# Tuning a nanobody against an ArpU family regulator

The target is an ArpU family transcriptional regulator from Bacillus infantis.

Target sequence: MVFVDNKRLSSVISELLKQYKALKVYLDNKRELEEKGLPRLFPTVADRHELKQLQFTQINRAIESLDPLERQIIDQKFLNPIKEKDLSIYSSMGINKDKYYKFKGQALNKIAIVLNLI

Starting nanobody, numbered sequentially along the chain: QVQLVESGGGSVQAGGSLRLSCAASGSTFSLFVKAWFRQAPGKGREGVAVITVLGKTWDAVKGRFTISQDNAKNTLYLQMNSLKPEDTAMYYCAAGDLFLLLQLLLNPEFWDYWGQGTQVTVSS

Backbone model:
């Protein structure tokens, strides 16, 4: 178990969730090409499709492990295409600042633990 | 887009210690999982120690080697204690954003960036 300050934890998980969104797009595009019987448009030296699918699946399971309030925070703060400030998010959720940051911190820690980062 | 350069290798008597360093440039080193691998003559490249982006560590040599990082200096370290002749190998620094699958972290094929290596020789 490793102690990590909240700013570093948030920064690392934010970057990880950006990779998760990119992985989803990559995997959706590849599935569409395979369903249509089209060749790949961009060959790679080592096609890491299986690795990318496993990475996506593991991050997805970590997100699915969250409690509903935790999940809502992660969805709106990190997975929403429109970047929102924390204040806007907890105001729209109808919860106070202290509860919001408590559950945000819990969500980030759960994701890090499930993915063996701490 | 990350460049890795190892240093600190050399010759040492059995039971001795060495500290390897890996200097990184090009990208933010703190956002990668990092590892040390080694390759002995006639053998495959094998994982020796791993450190995650959030600082969790693992080693394959029963606690004799300690991996650490200094993100402010973009440097990875390997402290090697109680060295044995079988530790003789070329040691490589590696970096990647592979933080999801422990069994894949030991497989050199899944790491993105590699240094050129530094030789460690342990004599009887």
């Amino acid at each position: 178990m490793v102690f990590v300050d909240n700013k570093r934890l948030s920064s690392v998980i934010s970057e990880l969730l950006k990779q998760y969104k990119a992985l989803k797009v990559y995997l959706d595009n590849k599935r569409e090409l395979e369903e249509k019987g089209l060749p790949r448009l961009f060959p790679t030296v080592a096609d890491r499709h299986e690795l990318k699918q496993l990475q996506f699946t593991q991050i997805n399971r970590a997100i699915e492990s969250l409690d509903p309030l935790e999940r809502q925070i992660i969805d709106q703060k990190f997975l929403n295409p429109i970047k929102e400030k924390d204040l806007s998010i907890y105001s729209s959720m109808g919860i106070n600042k202290d509860k919001y940051y408590k559950f945000k911190g819990q969500a980030l820690n759960k994701i890090a633990i499930v993915l063996n980062l701490i | 887009q990350v460049q890795l350069v190892e240093s600190g290798g050399g010759s040492v008597q059995a039971g001795g210690s060495l500290r390897l360093s890996c200097a990184a440039s090009g990208s933010t080193f703190s956002l990668f999982v990092k590892a040390w691998f080694r390759q002995a003559p006639g053998k495959g490249r094998e994982g020796v120690a791993v450190i995650t982006v959030l600082g969790k560590t693992w080693d394959a040599v029963k606690g004799r080697f300690t991996i650490s990082q200094d993100n402010a200096k973009n440097t990875l370290y390997l402290q090697m204690n109680s060295l044995k002749p079988e530790d003789t190998a070329m040691y490589y620094c590696a970096a990647g954003d592979l933080f999801l699958l422990l069994q894949l972290l030991l497989n050199p094929e899944f790491w993105d960036y590699w240094g050129q290596g530094t030789q460690v020789t342990v004599s009887s």

Every structure and binding outcome here comes from a computed prediction, not a measurement.

## The CDR2 and CDR3 contacts

Problem: What does the nanobody pair V53I and K56T do to predicted affinity?

Solution: It reduces it sharply. In CDR2, V53 packs against target V12 and makes a backbone hydrogen bond to target R8, while K56 hydrogen bonds to target N116 and rests on I118. Isoleucine adds bulk and threonine shortens the reach. The variant has no reliable pose, and either change could be responsible.

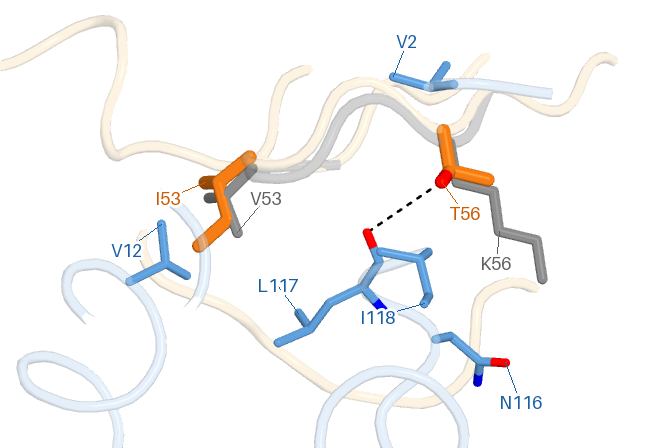
K56T and V53I near target V12, N116 and I118, with old side chains gray, new ones orange and target residues blue. Here and below, any dashes link polar atoms that lie close in one sampled model; a bond that most other predictions lack is treated as absent in the text.

Problem: Do L54F and L101M weaken the modelled interaction?

Solution: Yes, they weaken it. Binder L54 nestles among target V4, V12, L117 and I118. Phenylalanine keeps those neighbors and adds R8 and L9. In CDR3, binder L101 lies against target L54 and Q58, whereas methionine only grazes target N116. Binder W111 gains a backbone hydrogen bond to target R48, but the new contacts apparently fail to cover the cost.

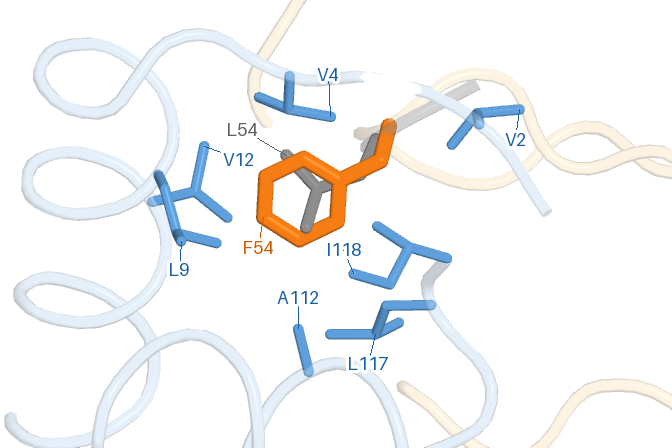
L54F among target V4, L9, V12, L117 and I118.

Problem: Is predicted binding better after L100Q and F110D, or not?

Solution: Not. It is far worse. Binder L100 packs against target Q55, Q58, I59 and L115, and F110 covers target L51. Putting an amide and a charge in place of these greasy side chains plausibly undermines the hydrophobic contact, though no dependable pose emerges to confirm it.

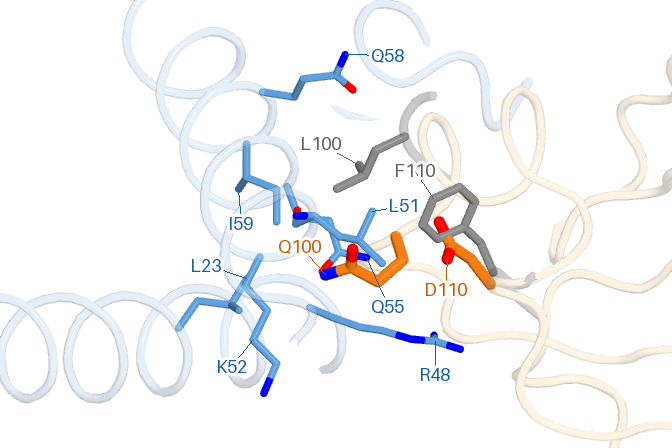
L100Q and F110D laid onto the earlier pose, near target L51, Q55, Q58 and I59.

## CDR2 and the target's chain ends

Problem: Should the L54Y, K56T variant be considered a downgrade from the running best?

Solution: Yes, a large predicted downgrade, with no trustworthy placement. Tyrosine would bring a ring and a hydroxyl into the nonpolar cluster around binder L54, and threonine again removes the lysine that reaches target N116. Their effects cannot be separated.

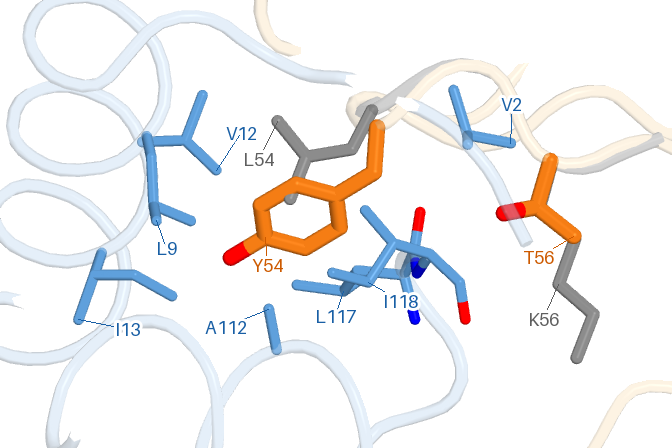
L54Y and K56T laid onto the earlier pose, near target V12, L117 and I118.

Problem: How do S30W and L54I affect predicted affinity?

Solution: They reduce it greatly. S30, in CDR1, only brushes target R8, and tryptophan is far bulkier. Isoleucine keeps position 54 hydrophobic but reshapes it. The resulting complex is too uncertain to show which matters.

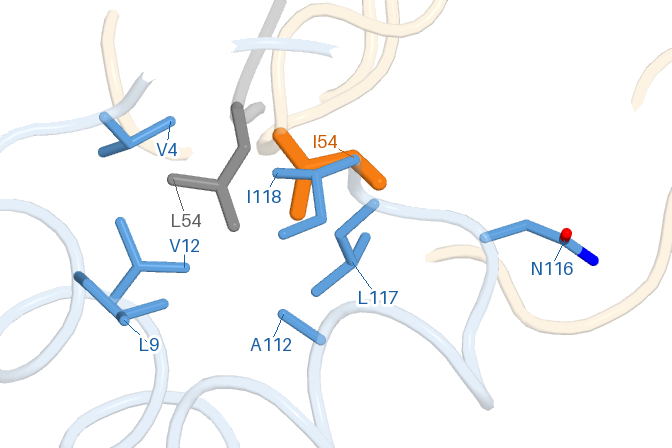
L54I laid onto the earlier pose, among target V4, V12, L117 and I118.

Problem: Do L54F and E109D loosen the predicted interaction?

Solution: Yes, it loosens, and the pose becomes unreliable. Binder E109 bonds to target R48 through its backbone, which aspartate could also do. That casts suspicion on the larger ring at 54, although this round does not isolate it.

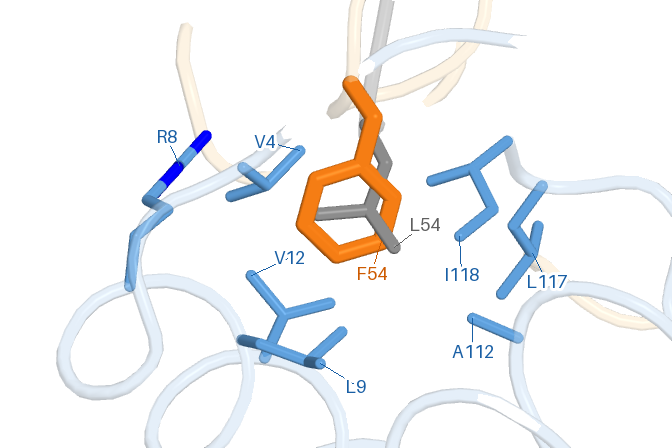
L54F beside target R8, V12, L117 and I118.

Problem: Is binding expected to improve with L54I alone?

Solution: No, it is predicted to be much worse, with no settled pose. Isoleucine matches leucine in size but branches closer to the backbone. The pocket formed by target V4, V12, L117 and I118 therefore seems to select for shape as well as greasiness.

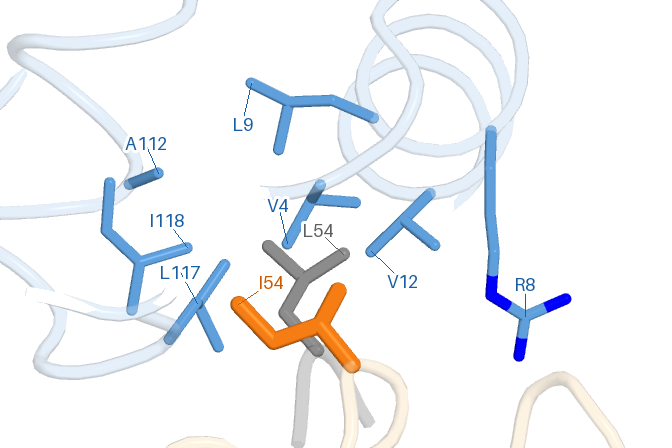
L54I surrounded by target V4, V12, L117 and I118.

Problem: Is K56L a step down from the running best?

Solution: Yes, a steep one in the prediction. Leucine could in principle still rest on target I118, but it lacks lysine's length, charge and ability to hydrogen bond to target N116. Without a credible pose, it is unclear which loss counts. The starting design remains the running best.

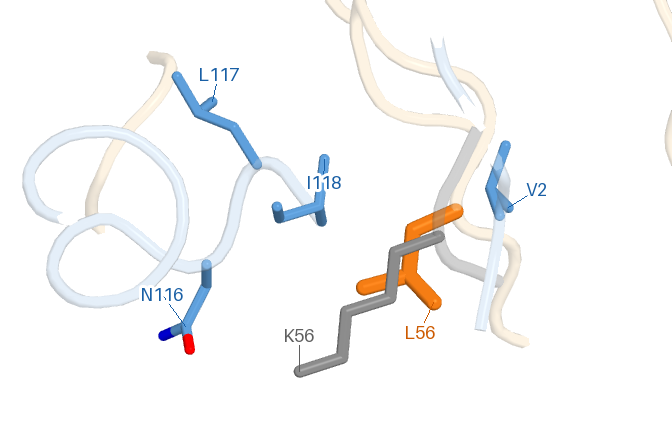
K56L near target N116, L117 and I118.

## The base of CDR3 and the tip of CDR2

Problem: What does G96A do to predicted affinity?

Solution: It raises it, and G96A is carried forward. Neither residue makes steady contact with the target, so direct contacts do not explain the gain. Alanine restricts the backbone more than glycine and may steady the base of CDR3.

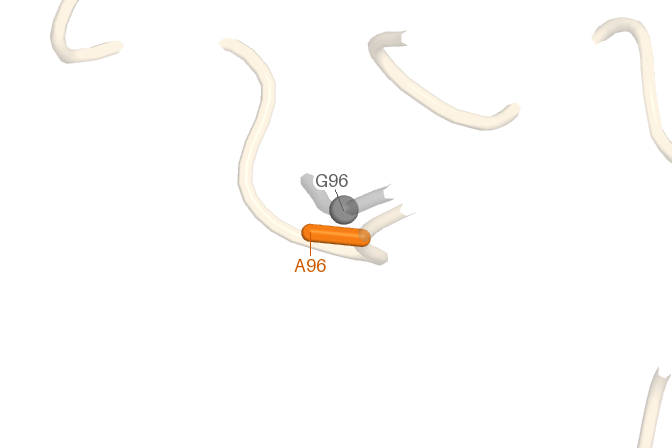
G96A, with no target residue close enough to be drawn.

Problem: Does L54R weaken the modelled interaction?

Solution: Yes, severely, leaving no convincing pose. In the running best, binder L54 touches target L9 as well as V4, V12, L117 and I118. A long, charged arginine probably suits this oily pocket in neither shape nor chemistry.

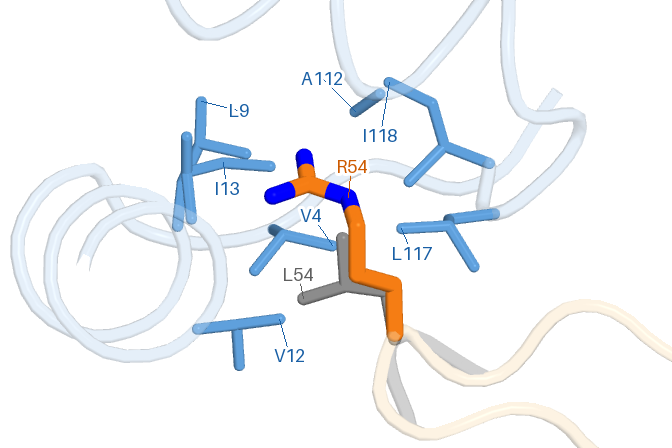
L54R laid onto the earlier pose, among target V4, L9, V12 and L117.

## CDR3 along the target's helices, and the neighboring loops

Problem: Is predicted binding better after E109D and F110A?

Solution: No, it is worse. Binder E109 now sits near the like charge of target D47, and aspartate stays there too. Alanine barely reaches target L51, which F110 covered, and binder L54 loses touch with target L9. Thinner hydrophobic packing is a plausible cause.

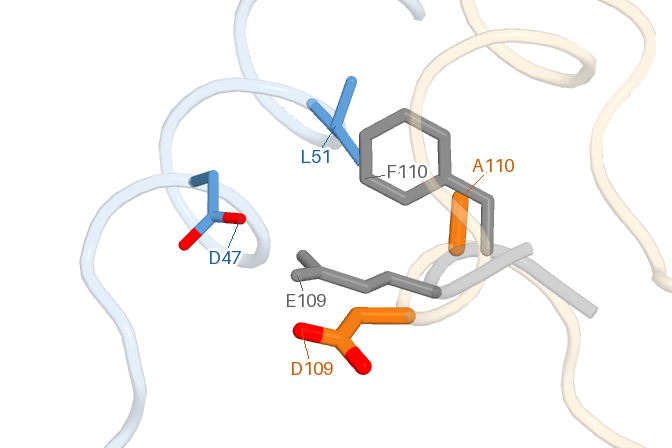
F110A and E109D beside target D47 and L51.

Problem: Does combining L54V, L98P, L102T and L104W downgrade the running best?

Solution: Yes, it is a major predicted downgrade. Valine shortens the side chain in the CDR2 pocket, and proline replaces a leucine lying against target L51 and Q55. Binder L102 has no steady contact, and L104 just skims target L54. With so many changes and no firm pose, the cause stays open.

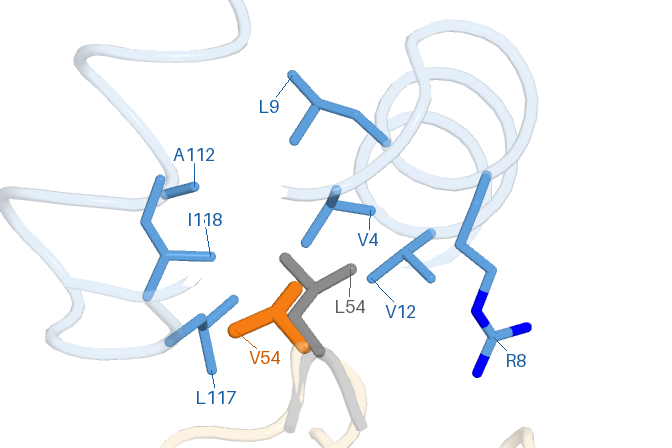
L54V laid onto the earlier pose, near target V4, V12, L117 and I118.

Problem: What happens to predicted affinity with G55L, F99V, L101I and F110M?

Solution: It falls a long way. Binder G55 lightly touches target V2 and L117, where leucine may not fit. F99, L101 and F110 pack against target L16, Q58 and L51 respectively. Their replacements stay hydrophobic, yet the binder cannot be placed with confidence, and no single substitution can be blamed.

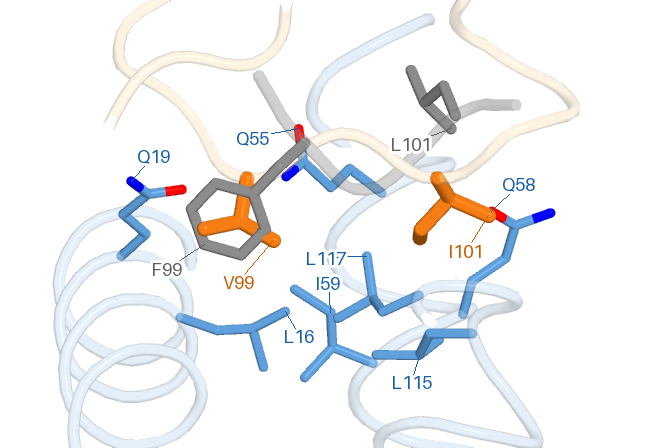
F99V and L101I near target L16, Q55, Q58 and I59.

Problem: Does E109D alone weaken the predicted interaction?

Solution: No, it is essentially unaffected, so E109 stays. The shorter acid trades proximity to target D47 for a backbone hydrogen bond to target R48. This neutral result suggests that F110A accounts for the loss when the two are paired.

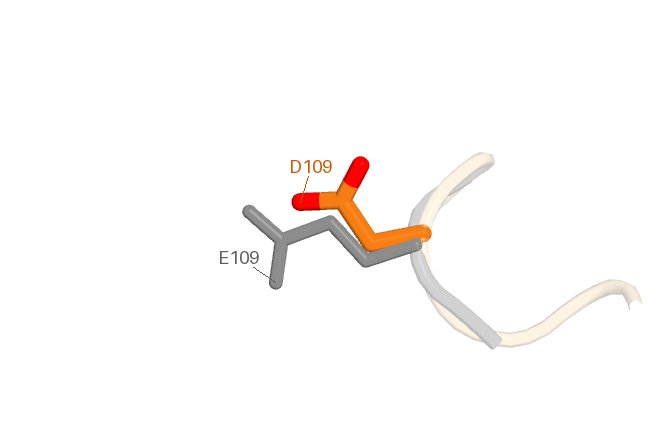
E109D, with no target residue near enough to be drawn.

Problem: Is modelled binding better after S30D, T52L, L54F and L101I, or not?

Solution: Not. It is much worse, and the pose is uncertain. Binder S30 now makes a backbone hydrogen bond to target R8, and T52 hydrogen bonds to the backbone of target L117. Leucine lacks threonine's hydroxyl, phenylalanine may crowd the pocket at 54, and isoleucine reshapes the contact with target Q58. Any of these could contribute.

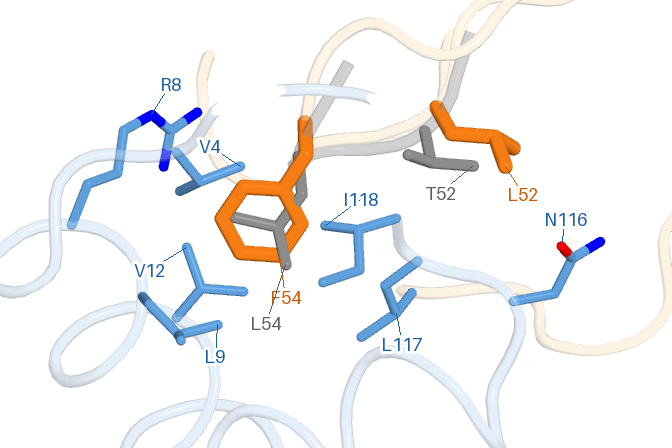
L54F and T52L near target V12, N116, L117 and I118.

Problem: Should the W58L, L101P variant count as a downgrade?

Solution: No, it is a predicted upgrade, and both substitutions join G96A. Binder position 58 has no steady contact before or after. Where L101 packed only on target Q58, proline meets target L54, Q55 and Q58. Binder L98 gains target E15 and L16, and F99 takes over target Q55 from L100. Proline may hold CDR3 in a better-fitting bend, but W58L could share the credit.

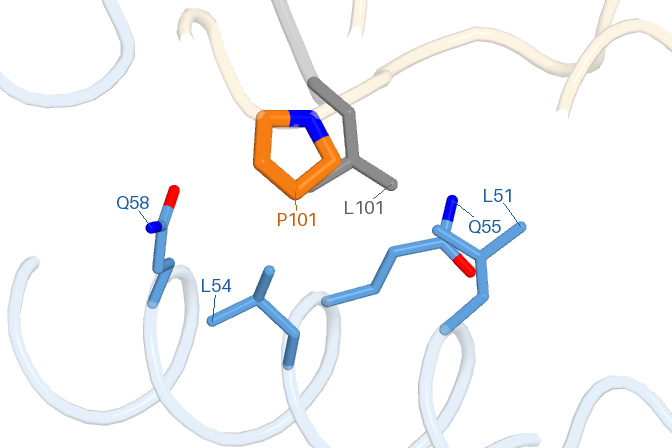
L101P against target L51, L54, Q55 and Q58.

Problem: What do F29L, K34M, L104R and F110A do to predicted affinity?

Solution: They raise it, and all are kept. Binder positions 29 and 34 make no steady contact in either form. Position 104 shifts from target L54 to L51, while A110 only grazes target R48 and L51. Arginine's long stem may replace F110's packing on L51, which could explain why F110A is tolerated here, and its charge may suit nearby target D47 and E50. Binder L98 gains target Q19, and E109 makes a backbone bond to target R48. K56 loses its bond to target N116, so that bond seems dispensable in this design. No substitution is isolated.

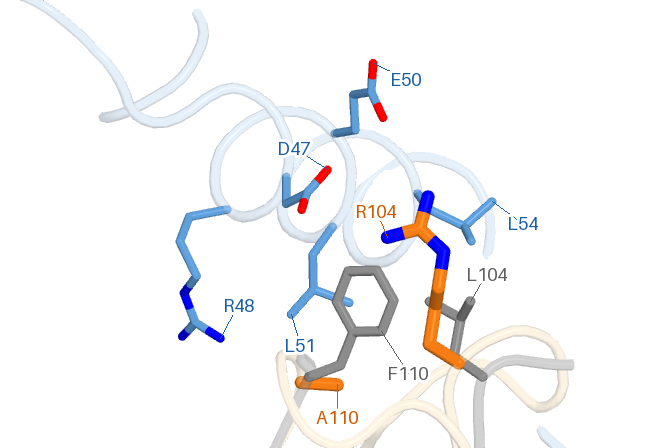
L104R and F110A near target D47, R48, E50 and L51.

## What this target wants

The best design carries F29L, K34M, W58L, G96A, L101P, L104R and F110A. It has a confidently modelled interface and is predicted to bind far better than the start.

Final sequence: QVQLVESGGGSVQAGGSLRLSCAASGSTLSLFVMAWFRQAPGKGREGVAVITVLGKTLDAVKGRFTISQDNAKNTLYLQMNSLKPEDTAMYYCAAADLFLPLQRLLNPEAWDYWGQGTQVTVSS

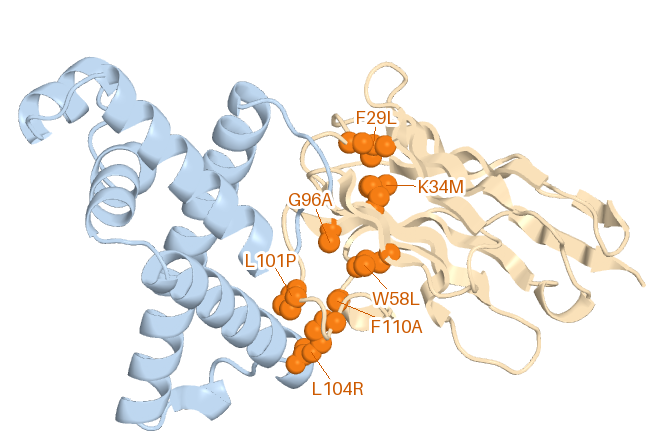
The final complex, with the target pale blue, the binder pale orange and changed side chains as orange spheres.

In CDR2, the predictions favor leucine at 54, packed among target V4, L9, V12, L117 and I118. Every variant replacing it scores a loss, including the lone isoleucine and arginine swaps. They also favor keeping lysine at 56 against target L117 and I118. T52 and V53 supply hydrogen bonds to target L117 and R8, though neither is tested alone.

In CDR3, the favored surface is largely hydrophobic. Binder L98 lies against target E15, L16 and Q19, and F99 spans target L16, Q55, Q58, I59 and L115. Binder L100, P101 and R104 cover target L51. At the edges, binder Q103 hydrogen bonds to target Q58 and D112 forms a salt bridge with target R48, while position 109 appears to accept either acid.

Finally, the predictions favor alanine over glycine at 96, away from the contact surface. They argue against reshaping the CDR2 contacts, making L100 and F110 polar together, or trimming F110 without another side chain to cover target L51.